# Fitting a helical minibinder to the repressor NrdR

Here is the chemical problem. Our site on the transcriptional repressor NrdR, from Planctomycetaceae, mixes oily side chains with lysines and arginines. Nonpolar groups gain from being buried, while charged groups give up water reluctantly and need a partner in return. A binder has to accommodate both on one surface.

The target sequence, which may be a single domain of the protein, is: MNCPFCRDNDTKVIDSRPSGPEAIRRRRECLGCGKRFTTYEKIETTPLRVIKRDHSREPFDREKVRAGVLMACRKRPVTSLQIDALINDLEADLLEEYERGDVPSRFIGDQVLDALKELDDVAAVRFASVLHGYEDARDFAQSLELTRRSR

We start from this minibinder of 91 residues: GEEEKEAAAEALYDKYKGRLDKVKQEVEAQKNYDPKEIQAQLDAILEEYIAELEALAKEFGLSEEEYELQKGYMEEAANLAILDVYIRQIQ

Modelled complex:
């Protein structure tokens, strides 16, 4: 493991302790520079796979979902901590339900919308209008556009 | 007069809304795209609108409240266009 201070690959473990039920905290010392640092070892989880609309499969990318949620919440009173909590909860729920299966992208979209409904009404309306393409949310999204034009 | 002011603001909005819509149509035709690059294009369109809106506000004497309302309409339109680009990445 490379030392974060001098980049020497020669380090040793000087202490190991549990860090919660699924991680080990290790104290390490660099044999090159003598500085000490802490590392965490966690059990590797099976990666989620996503079935896209075109039927292709790709790994679940939480940053794609986070970017979409962030855009839905622009200029809304929603903190980055709230967004991160939403993404963490979503990912945990997906892992529990689809442990060994592939997740349809539509299901991810629907779960994000449901979470946004609890977080911020405007963000939820924005997300719904785009996710369903005006056909399913046209009364709300189209009403916003027509209201602005009729003024 | 008041009628000319409202017509000019609507024409400016429609011009730039059409440009946002055209970018969305081009993205819909693409199999692969970088959402950050598309966002930059949409943000650039918004910046151009704001510059022309400032000129329109000066020419027709828009109040600060009128200016911010018009700006907010296009900002929301641009935000929805950007959101569509990112949601397509999820789907």
């Amino acid at each position: 493991m490379n030392c974060p201070f001098c980049r020497d690959n020669d380090t040793k473990v000087i202490d190991s302790r549990p860090s919660g039920p699924e991680a080990i905290r290790r104290r390490r010392e660099c044999l090159g520079c003598g500085k000490r640092f802490t590392t965490y070892e966690k059990i590797e989880t099976t990666p989620l796979r996503v079935i896209k609309r075109d039927h292709s499969r790709e790994p679940f990318d939480r940053e794609k979902v986070r970017a979409g949620v962030l855009m839905a919440c622009r200029k809304r009173p929603v903190t980055s901590l709230q967004i991160d909590a939403l993404i963490n909860d979503l990912e945990a729920d997906l892992l529990e339900e689809y442990e060994r299966g592939d997740v349809p992208s539509r299901f991810i979209g629907d779960q994000v919308l449901d979470a946004l409904k609890e977080l911020d009404d405007v963000a939820a309306v924005r997300f719904a209008s785009v996710l369903h393409g005006y056909e399913d949310a046209r009364d709300f999204a189209q009403s916003l556009e027509l209201t602005r034009r009729s003024r | 007069g008041e009628e000319e002011k409202e017509a000019a603001a609507e024409a400016l909005y429609d011009k730039y809304k059409g440009r946002l819509d055209k970018v969305k149509q081009e993205v819909e035709a693409q199999k692969n795209y970088d959402p950050k690059e598309i966002q930059a294009q949409l943000d650039a369109i918004l910046e151009e609108y704001i510059a022309e809106l400032e000129a329109l506000a000066k020419e027709f004497g828009l109040s600060e409240e009128e200016y911010e309302l018009q700006k907010g309409y296009m900002e929301e339109a641009a935000n929805l266009a950007i959101l569509d680009v990112y949601i397509r990445q999820i789907q």

Every structure and outcome here is computed, and nothing rests on a binding measurement.

The starting design meets the target with its third helix. On the binder, E75 and E76 form salt bridges with the target's K75 and R126. Further along, the binder's L83, Y86, I87 and I90 lie against the target's helices, and its terminal Q91 reaches the target's R53 and S105. We compare each candidate with the working design, meaning the best one so far, which at first is this starting sequence.

## 1. I82V

With I82V, predicted affinity holds about level. The binder's I82, on helix 3, rests against the target's M71, and valine keeps that contact despite being a carbon shorter. Elsewhere, the binder's Q89 gains contact with the target's K64, and its E75 loses the salt bridge to the target's K75. The extra carbon seems to contribute little, and we keep the starting design.

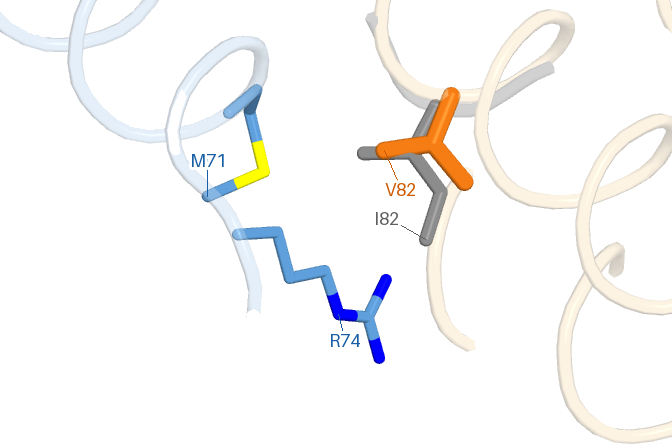
I82V beside the target's M71 and R74, with the old side chain in gray, the new one in orange and target residues in blue. Throughout, dashed lines are the polar contacts of just the one model drawn; the text counts only contacts that most of the models share.

## 2. E75K+N79G

Next comes E75K+N79G, and predicted affinity falls sharply. The binder's E75 pairs with the target's K75, so lysine there puts two positive charges close together. A turn along the helix, N79 lies against the target's R74, whereas glycine makes no lasting contact and also tends to destabilize helices. Either edit could be costly, and we cannot divide the loss between them. We take neither forward.

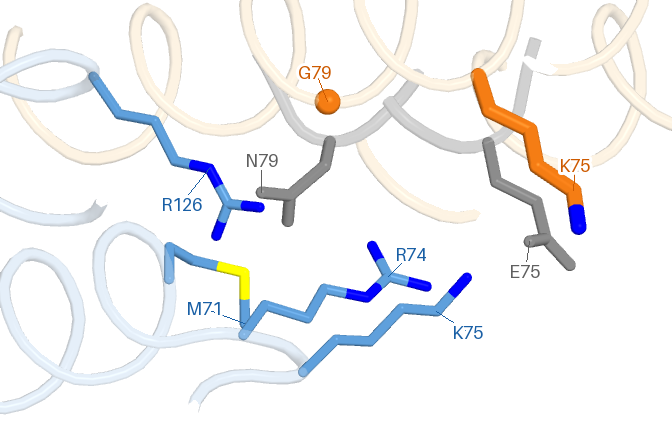
E75K+N79G, shown with the target's M71, R74, K75 and R126.

## 3. Y73E+I90H

Y73E+I90H is expected to reduce affinity greatly. Binder position 73 has no stable contact with the target as either tyrosine or glutamate. I90, however, sits against the target's K64 and V65 and hydrogen bonds through the backbone to K52. Histidine gives all of that up and meets the target's I108 instead. The binder shifts, and its Q91 loses both its packing on R53 and its hydrogen bond to S105.

A polar ring may be a poor substitute for a branched hydrocarbon here, although the edit at 73 could share the responsibility. The working design stays as it is.

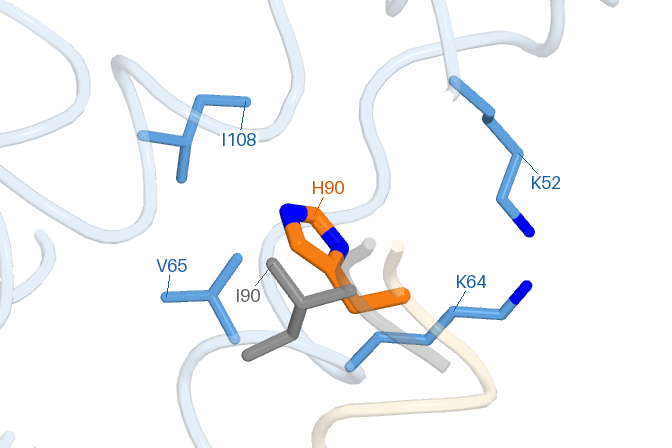
The I90H edit among the target's K52, K64, V65 and I108.

## 4. Q91D

With Q91D, at the binder's last residue, predicted affinity decreases. Glutamine rests on the target's R53, makes a backbone-to-backbone hydrogen bond with it, and has another backbone hydrogen bond to S105. Aspartate offers a salt bridge to R53 and hydrogen bonds to K52 and S105, but loses the packing and the backbone pairing with R53.

Notice that a new salt bridge does not guarantee a gain. Perhaps it fails to repay the lost contacts and the cost of pulling a carboxylate out of water. Glutamine stays.

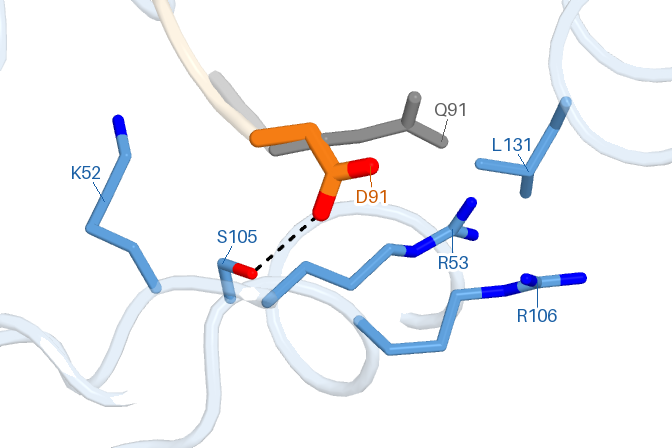
Q91D with the target's K52, R53, S105, R106 and L131.

## 5. Y73W

Y73W is predicted to be tolerated, with no clear gain. Tyrosine at this position on the binder's helix 3 has no lasting target contact, while the larger tryptophan reaches T147 and R148 near the target's C terminus. These lie outside the main site, and touching them apparently adds little. We retain tyrosine.

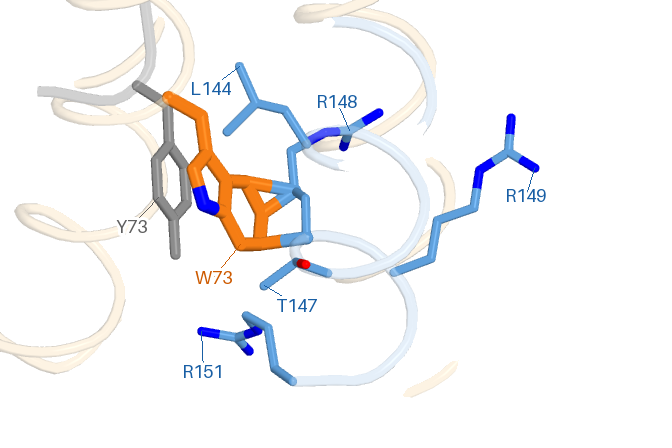
Y73W near the target's L144, T147, R148, R149 and R151.

## 6. Q91L

For Q91L, predicted affinity rises. Leucine preserves glutamine's backbone hydrogen bonds to the target's R53 and S105, along with the packing on R53. It also settles against S105, L131 and Y134. Nearby, the binder's D84 and R88 gain hydrogen bonds to the target's Y134, and R88 lies against that residue too.

The likely lesson is that the backbone can satisfy the polar groups here, leaving the side chain free to cover nonpolar surface. That would also fit the poorer result with aspartate. This candidate becomes the working design.

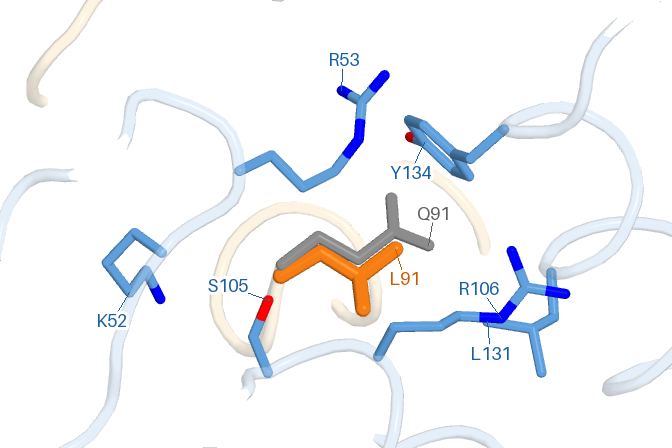
Q91L among the target's K52, R53, S105, L131 and Y134.

## 7. L91A

L91A is predicted to be severely damaging. The binder's leucine contacts the target's R53, S105, L131 and Y134, but alanine only grazes K52, R53 and S105, and the backbone hydrogen bonds disappear. A close approach of like charges, between the binder's R88 and the target's R53, also goes away, evidently without making up the loss.

So being nonpolar does not seem sufficient. The side chain probably needs enough reach to hold the end of the chain in place. We keep L91.

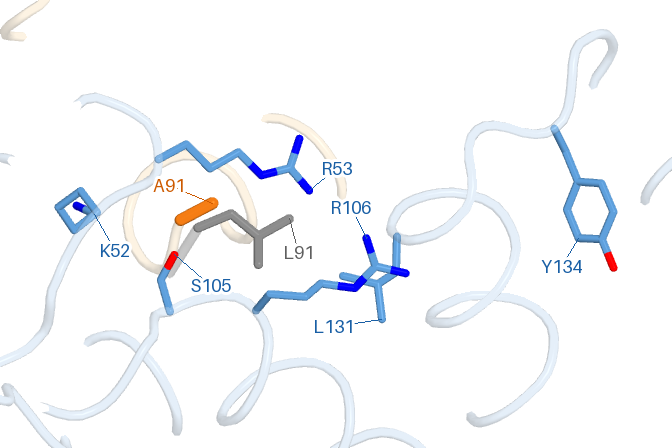
L91A with the target's K52, R53, S105, L131 and Y134.

## 8. Y73F

Y73F leaves predicted affinity essentially unchanged. The edit removes a hydroxyl from the binder's ring, and neither version has a persistent contact with the target. There is no interface hydrogen bond to lose, and the working design keeps its tyrosine.

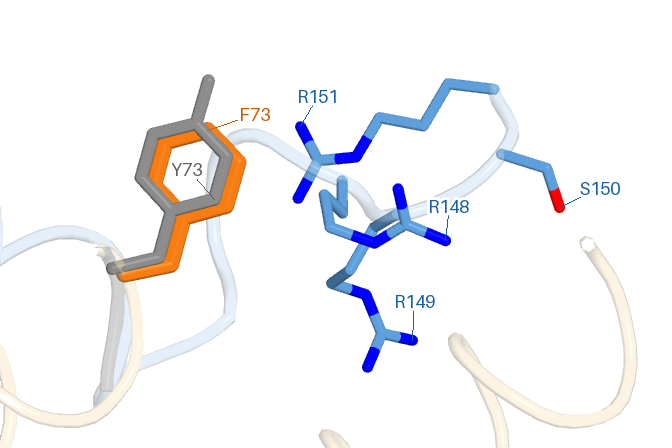
Y73F near the target's R148, R149, S150 and R151.

## 9. N79I+I87M

N79I+I87M is expected to enhance affinity. In the working design, the binder's N79 hydrogen bonds to the target's R74. Isoleucine trades that bond for packing against R74 and R126. Remember that arginine has a hydrocarbon stretch beneath its charged tip, which can suit a nonpolar neighbor.

At binder position 87, isoleucine touches the target's F127, V130 and Y134. The longer, more flexible methionine keeps F127 and V130 and exchanges Y134 for L131. Elsewhere, the binder's L83 gains contact with the target's G68, while R88 stops packing on Y134 and I90 loses its backbone hydrogen bond to K52.

A better nonpolar fit is a plausible explanation, but we cannot credit either edit individually. Both join L91 in the working design.

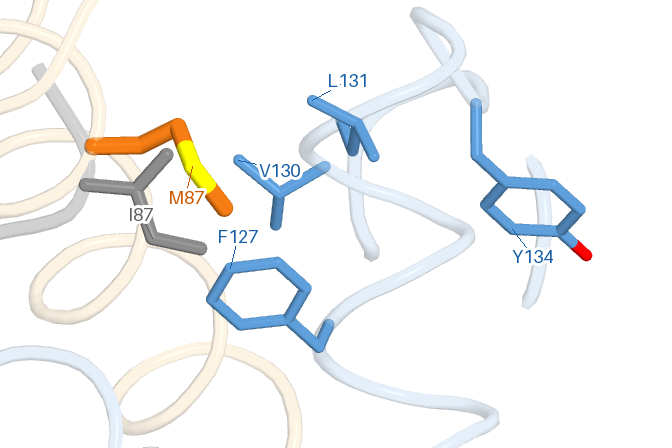
The I87M edit against the target's F127, V130, L131 and Y134.

## 10. E10D+L80K

With E10D+L80K, predicted affinity stays about the same. Binder position 10, on helix 1, has no steady target contact with either acid. On helix 3, L80 lies against the target's R126, while lysine leans on V130 instead. Lysine may be acceptable because its carbon chain can pack while its charge stays in water. Neither edit is adopted.

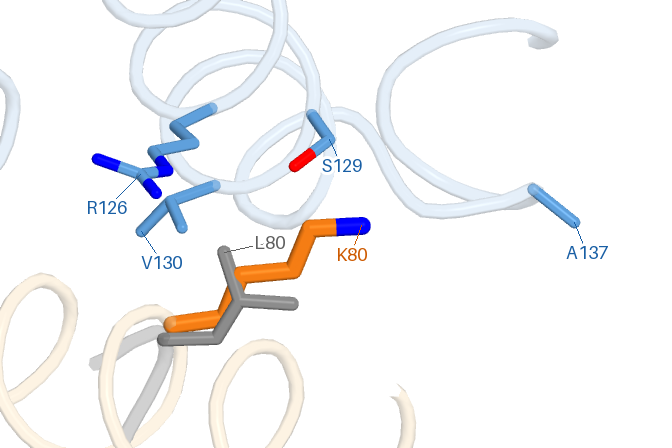
The L80K edit beside the target's R126, S129, V130 and A137.

## 11. Y73L+L83K

Predicted affinity drops steeply with Y73L+L83K. The binder's Y73 has no regular target contact, but L83 sits at the center of the interface, surrounded by the target's G68, M71, A72, R126, F127 and V130. The candidate has no reliably modelled binding position, so we cannot describe any new contacts.

Burying a charge in that largely nonpolar pocket, with an arginine alongside, is the likeliest trouble, though the edit at 73 is not tested alone. We discard both.

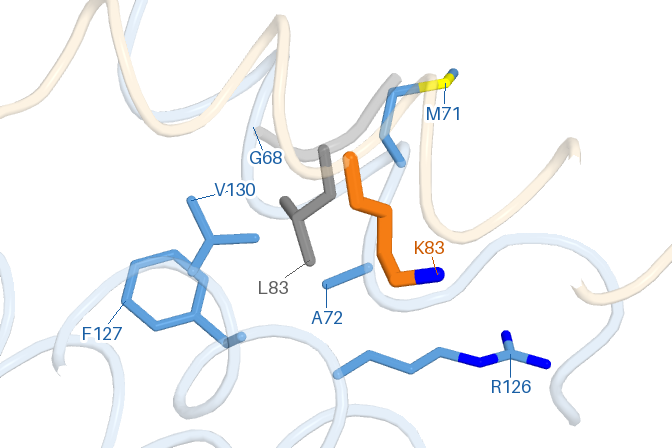
The L83K edit with the target's G68, M71, A72, R126, F127 and V130.

## 12. Y73F

Y73F, now made in the design carrying I79 and M87, is again predicted to be tolerated without benefit. Neither ring at binder position 73 settles on the target, so the hydroxyl appears dispensable in this background too. The working design is unchanged.

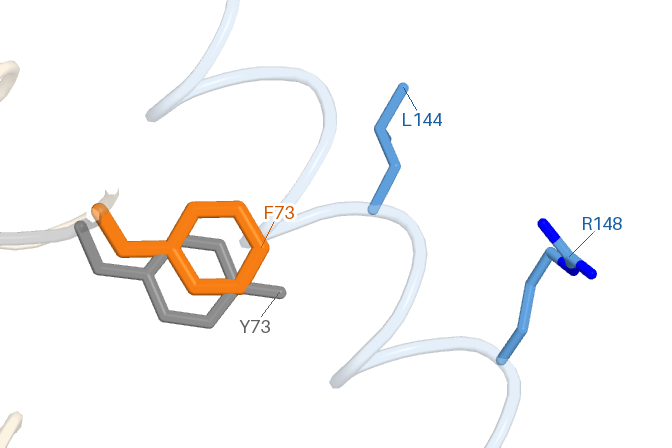
Y73F near the target's L144 and R148.

## 13. Q30M

Q30M makes no appreciable difference to predicted affinity. This residue lies in a binder loop away from the target, and neither glutamine nor methionine makes a lasting contact. With no partner to cover, the extra nonpolar surface presumably earns nothing, and we leave Q30 in place.

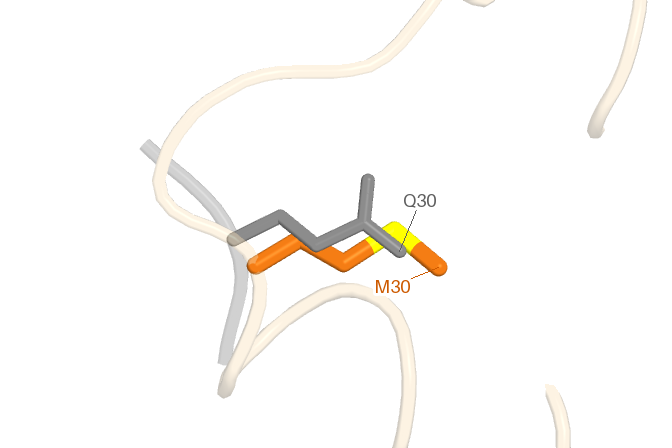
Q30M, with no target residue close enough to be drawn.

## 14. Y86E

Y86E is expected to reduce affinity by a large margin. The binder's tyrosine lies over the target's A67 and G68, whose minimal side chains leave room for a broad ring against the helix. Glutamate retains only the contact with A67. It probably costs us twice, by covering less surface and by bringing a charge to a patch that cannot pair with it. Y86 stays.

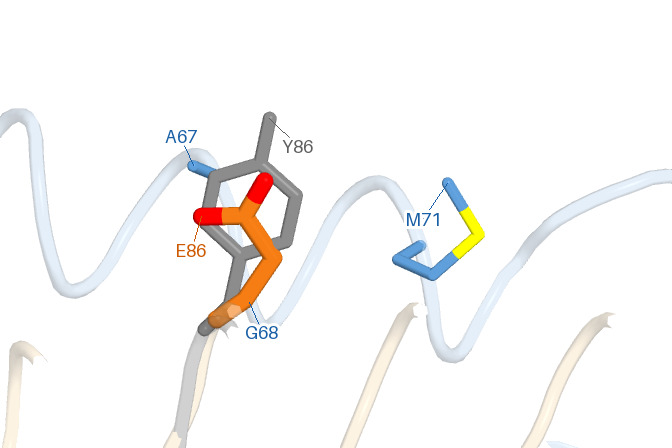
Y86E over the target's A67, G68 and M71.

## 15. K17R+L83N

For K17R+L83N, predicted affinity decreases dramatically. Binder position 17, on helix 1, has no steady target contact before or after. At 83, asparagine touches the target's A72 and hydrogen bonds to the backbone of R126, but gives up leucine's packing with G68, M71, R126, F127 and V130.

Asparagine is close to leucine in size and carries no charge, which suggests that polarity itself is unwelcome in this pocket. That agrees with the lysine candidate, although each includes a second edit. We keep the working design.

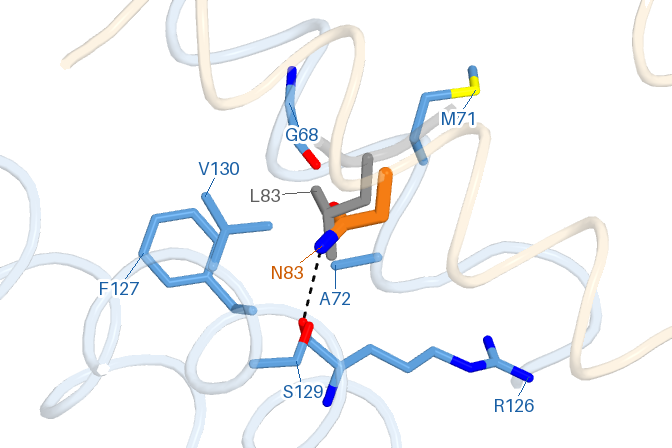
The L83N edit among the target's G68, M71, A72, R126, F127 and V130.

## 16. D14N

With D14N, predicted affinity scarcely moves. The edit removes a negative charge from the binder's helix 1, where neither residue makes steady contact with the target. That charge is presumably too remote to matter, and we retain D14.

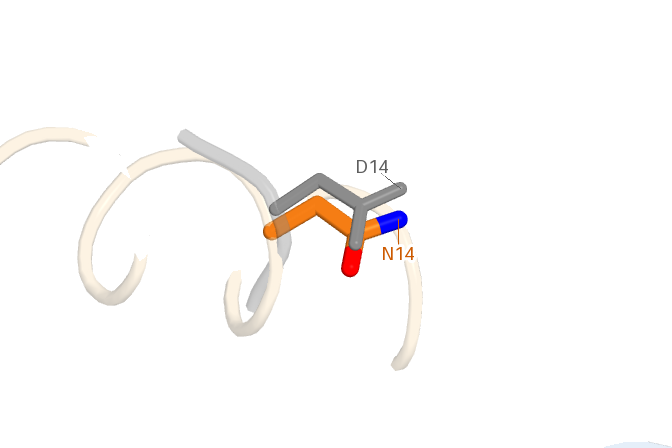
D14N, with no target residue within drawing range.

## 17. E68Q

E68Q is predicted to be neutral. The binder's E68 belongs to helix 3 but precedes the stretch that engages the target, and glutamine likewise finds no lasting partner. The working design keeps its glutamate.

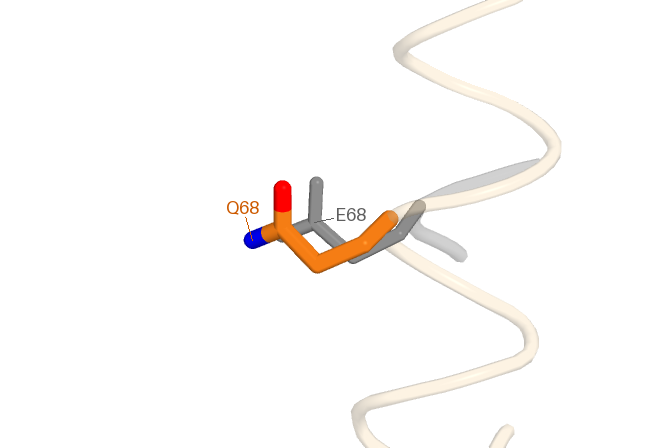
E68Q, with no target residue near enough to show.

## What this target wants from a binder

The best design overall is candidate 9, which carries N79I+I87M+Q91L. Its predicted affinity is far above that of the start, and its interface is modelled with confidence.

Its sequence is: GEEEKEAAAEALYDKYKGRLDKVKQEVEAQKNYDPKEIQAQLDAILEEYIAELEALAKEFGLSEEEYELQKGYMEEAAILAILDVYMRQIL

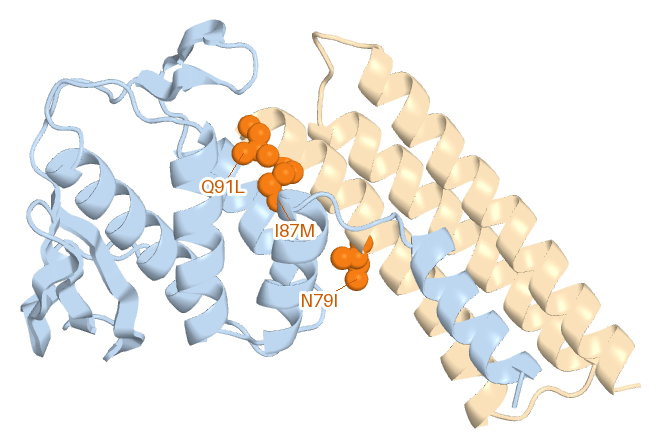
The whole final complex, with the target in pale blue, the binder in pale orange and the side chains that differ from the start as orange spheres.

The predictions favor a continuous nonpolar face along the end of the binder's third helix. At its center, they favor leucine at 83, in the pocket formed by the target's G68, M71, A72, R126, F127 and V130, and an aromatic ring at 86 over A67 and G68. Isoleucine at 90 covers the target's K64 and V65. At 91, the preference is for a substantial nonpolar side chain that reaches L131 while the backbone bonds to R53 and S105. Isoleucine at 79, against the target's arginines, and methionine at 87, against F127, V130 and L131, are favored as a pair.

Around this face, the best model places the binder's D43, E75 and E76 opposite the target's R74, K75 and R126, respectively, though no candidate isolates the value of these salt bridges. Binder positions 80 and 82 allow some variation, as do aromatic swaps at 73 and the tested positions away from the interface.

What the predictions argue against is a charge at 86, or an acidic or very small residue at 91. With less certainty, because the edits come in pairs, they also discourage polar residues at 83 and 90, glycine at 79, and a positive charge facing the target's K75.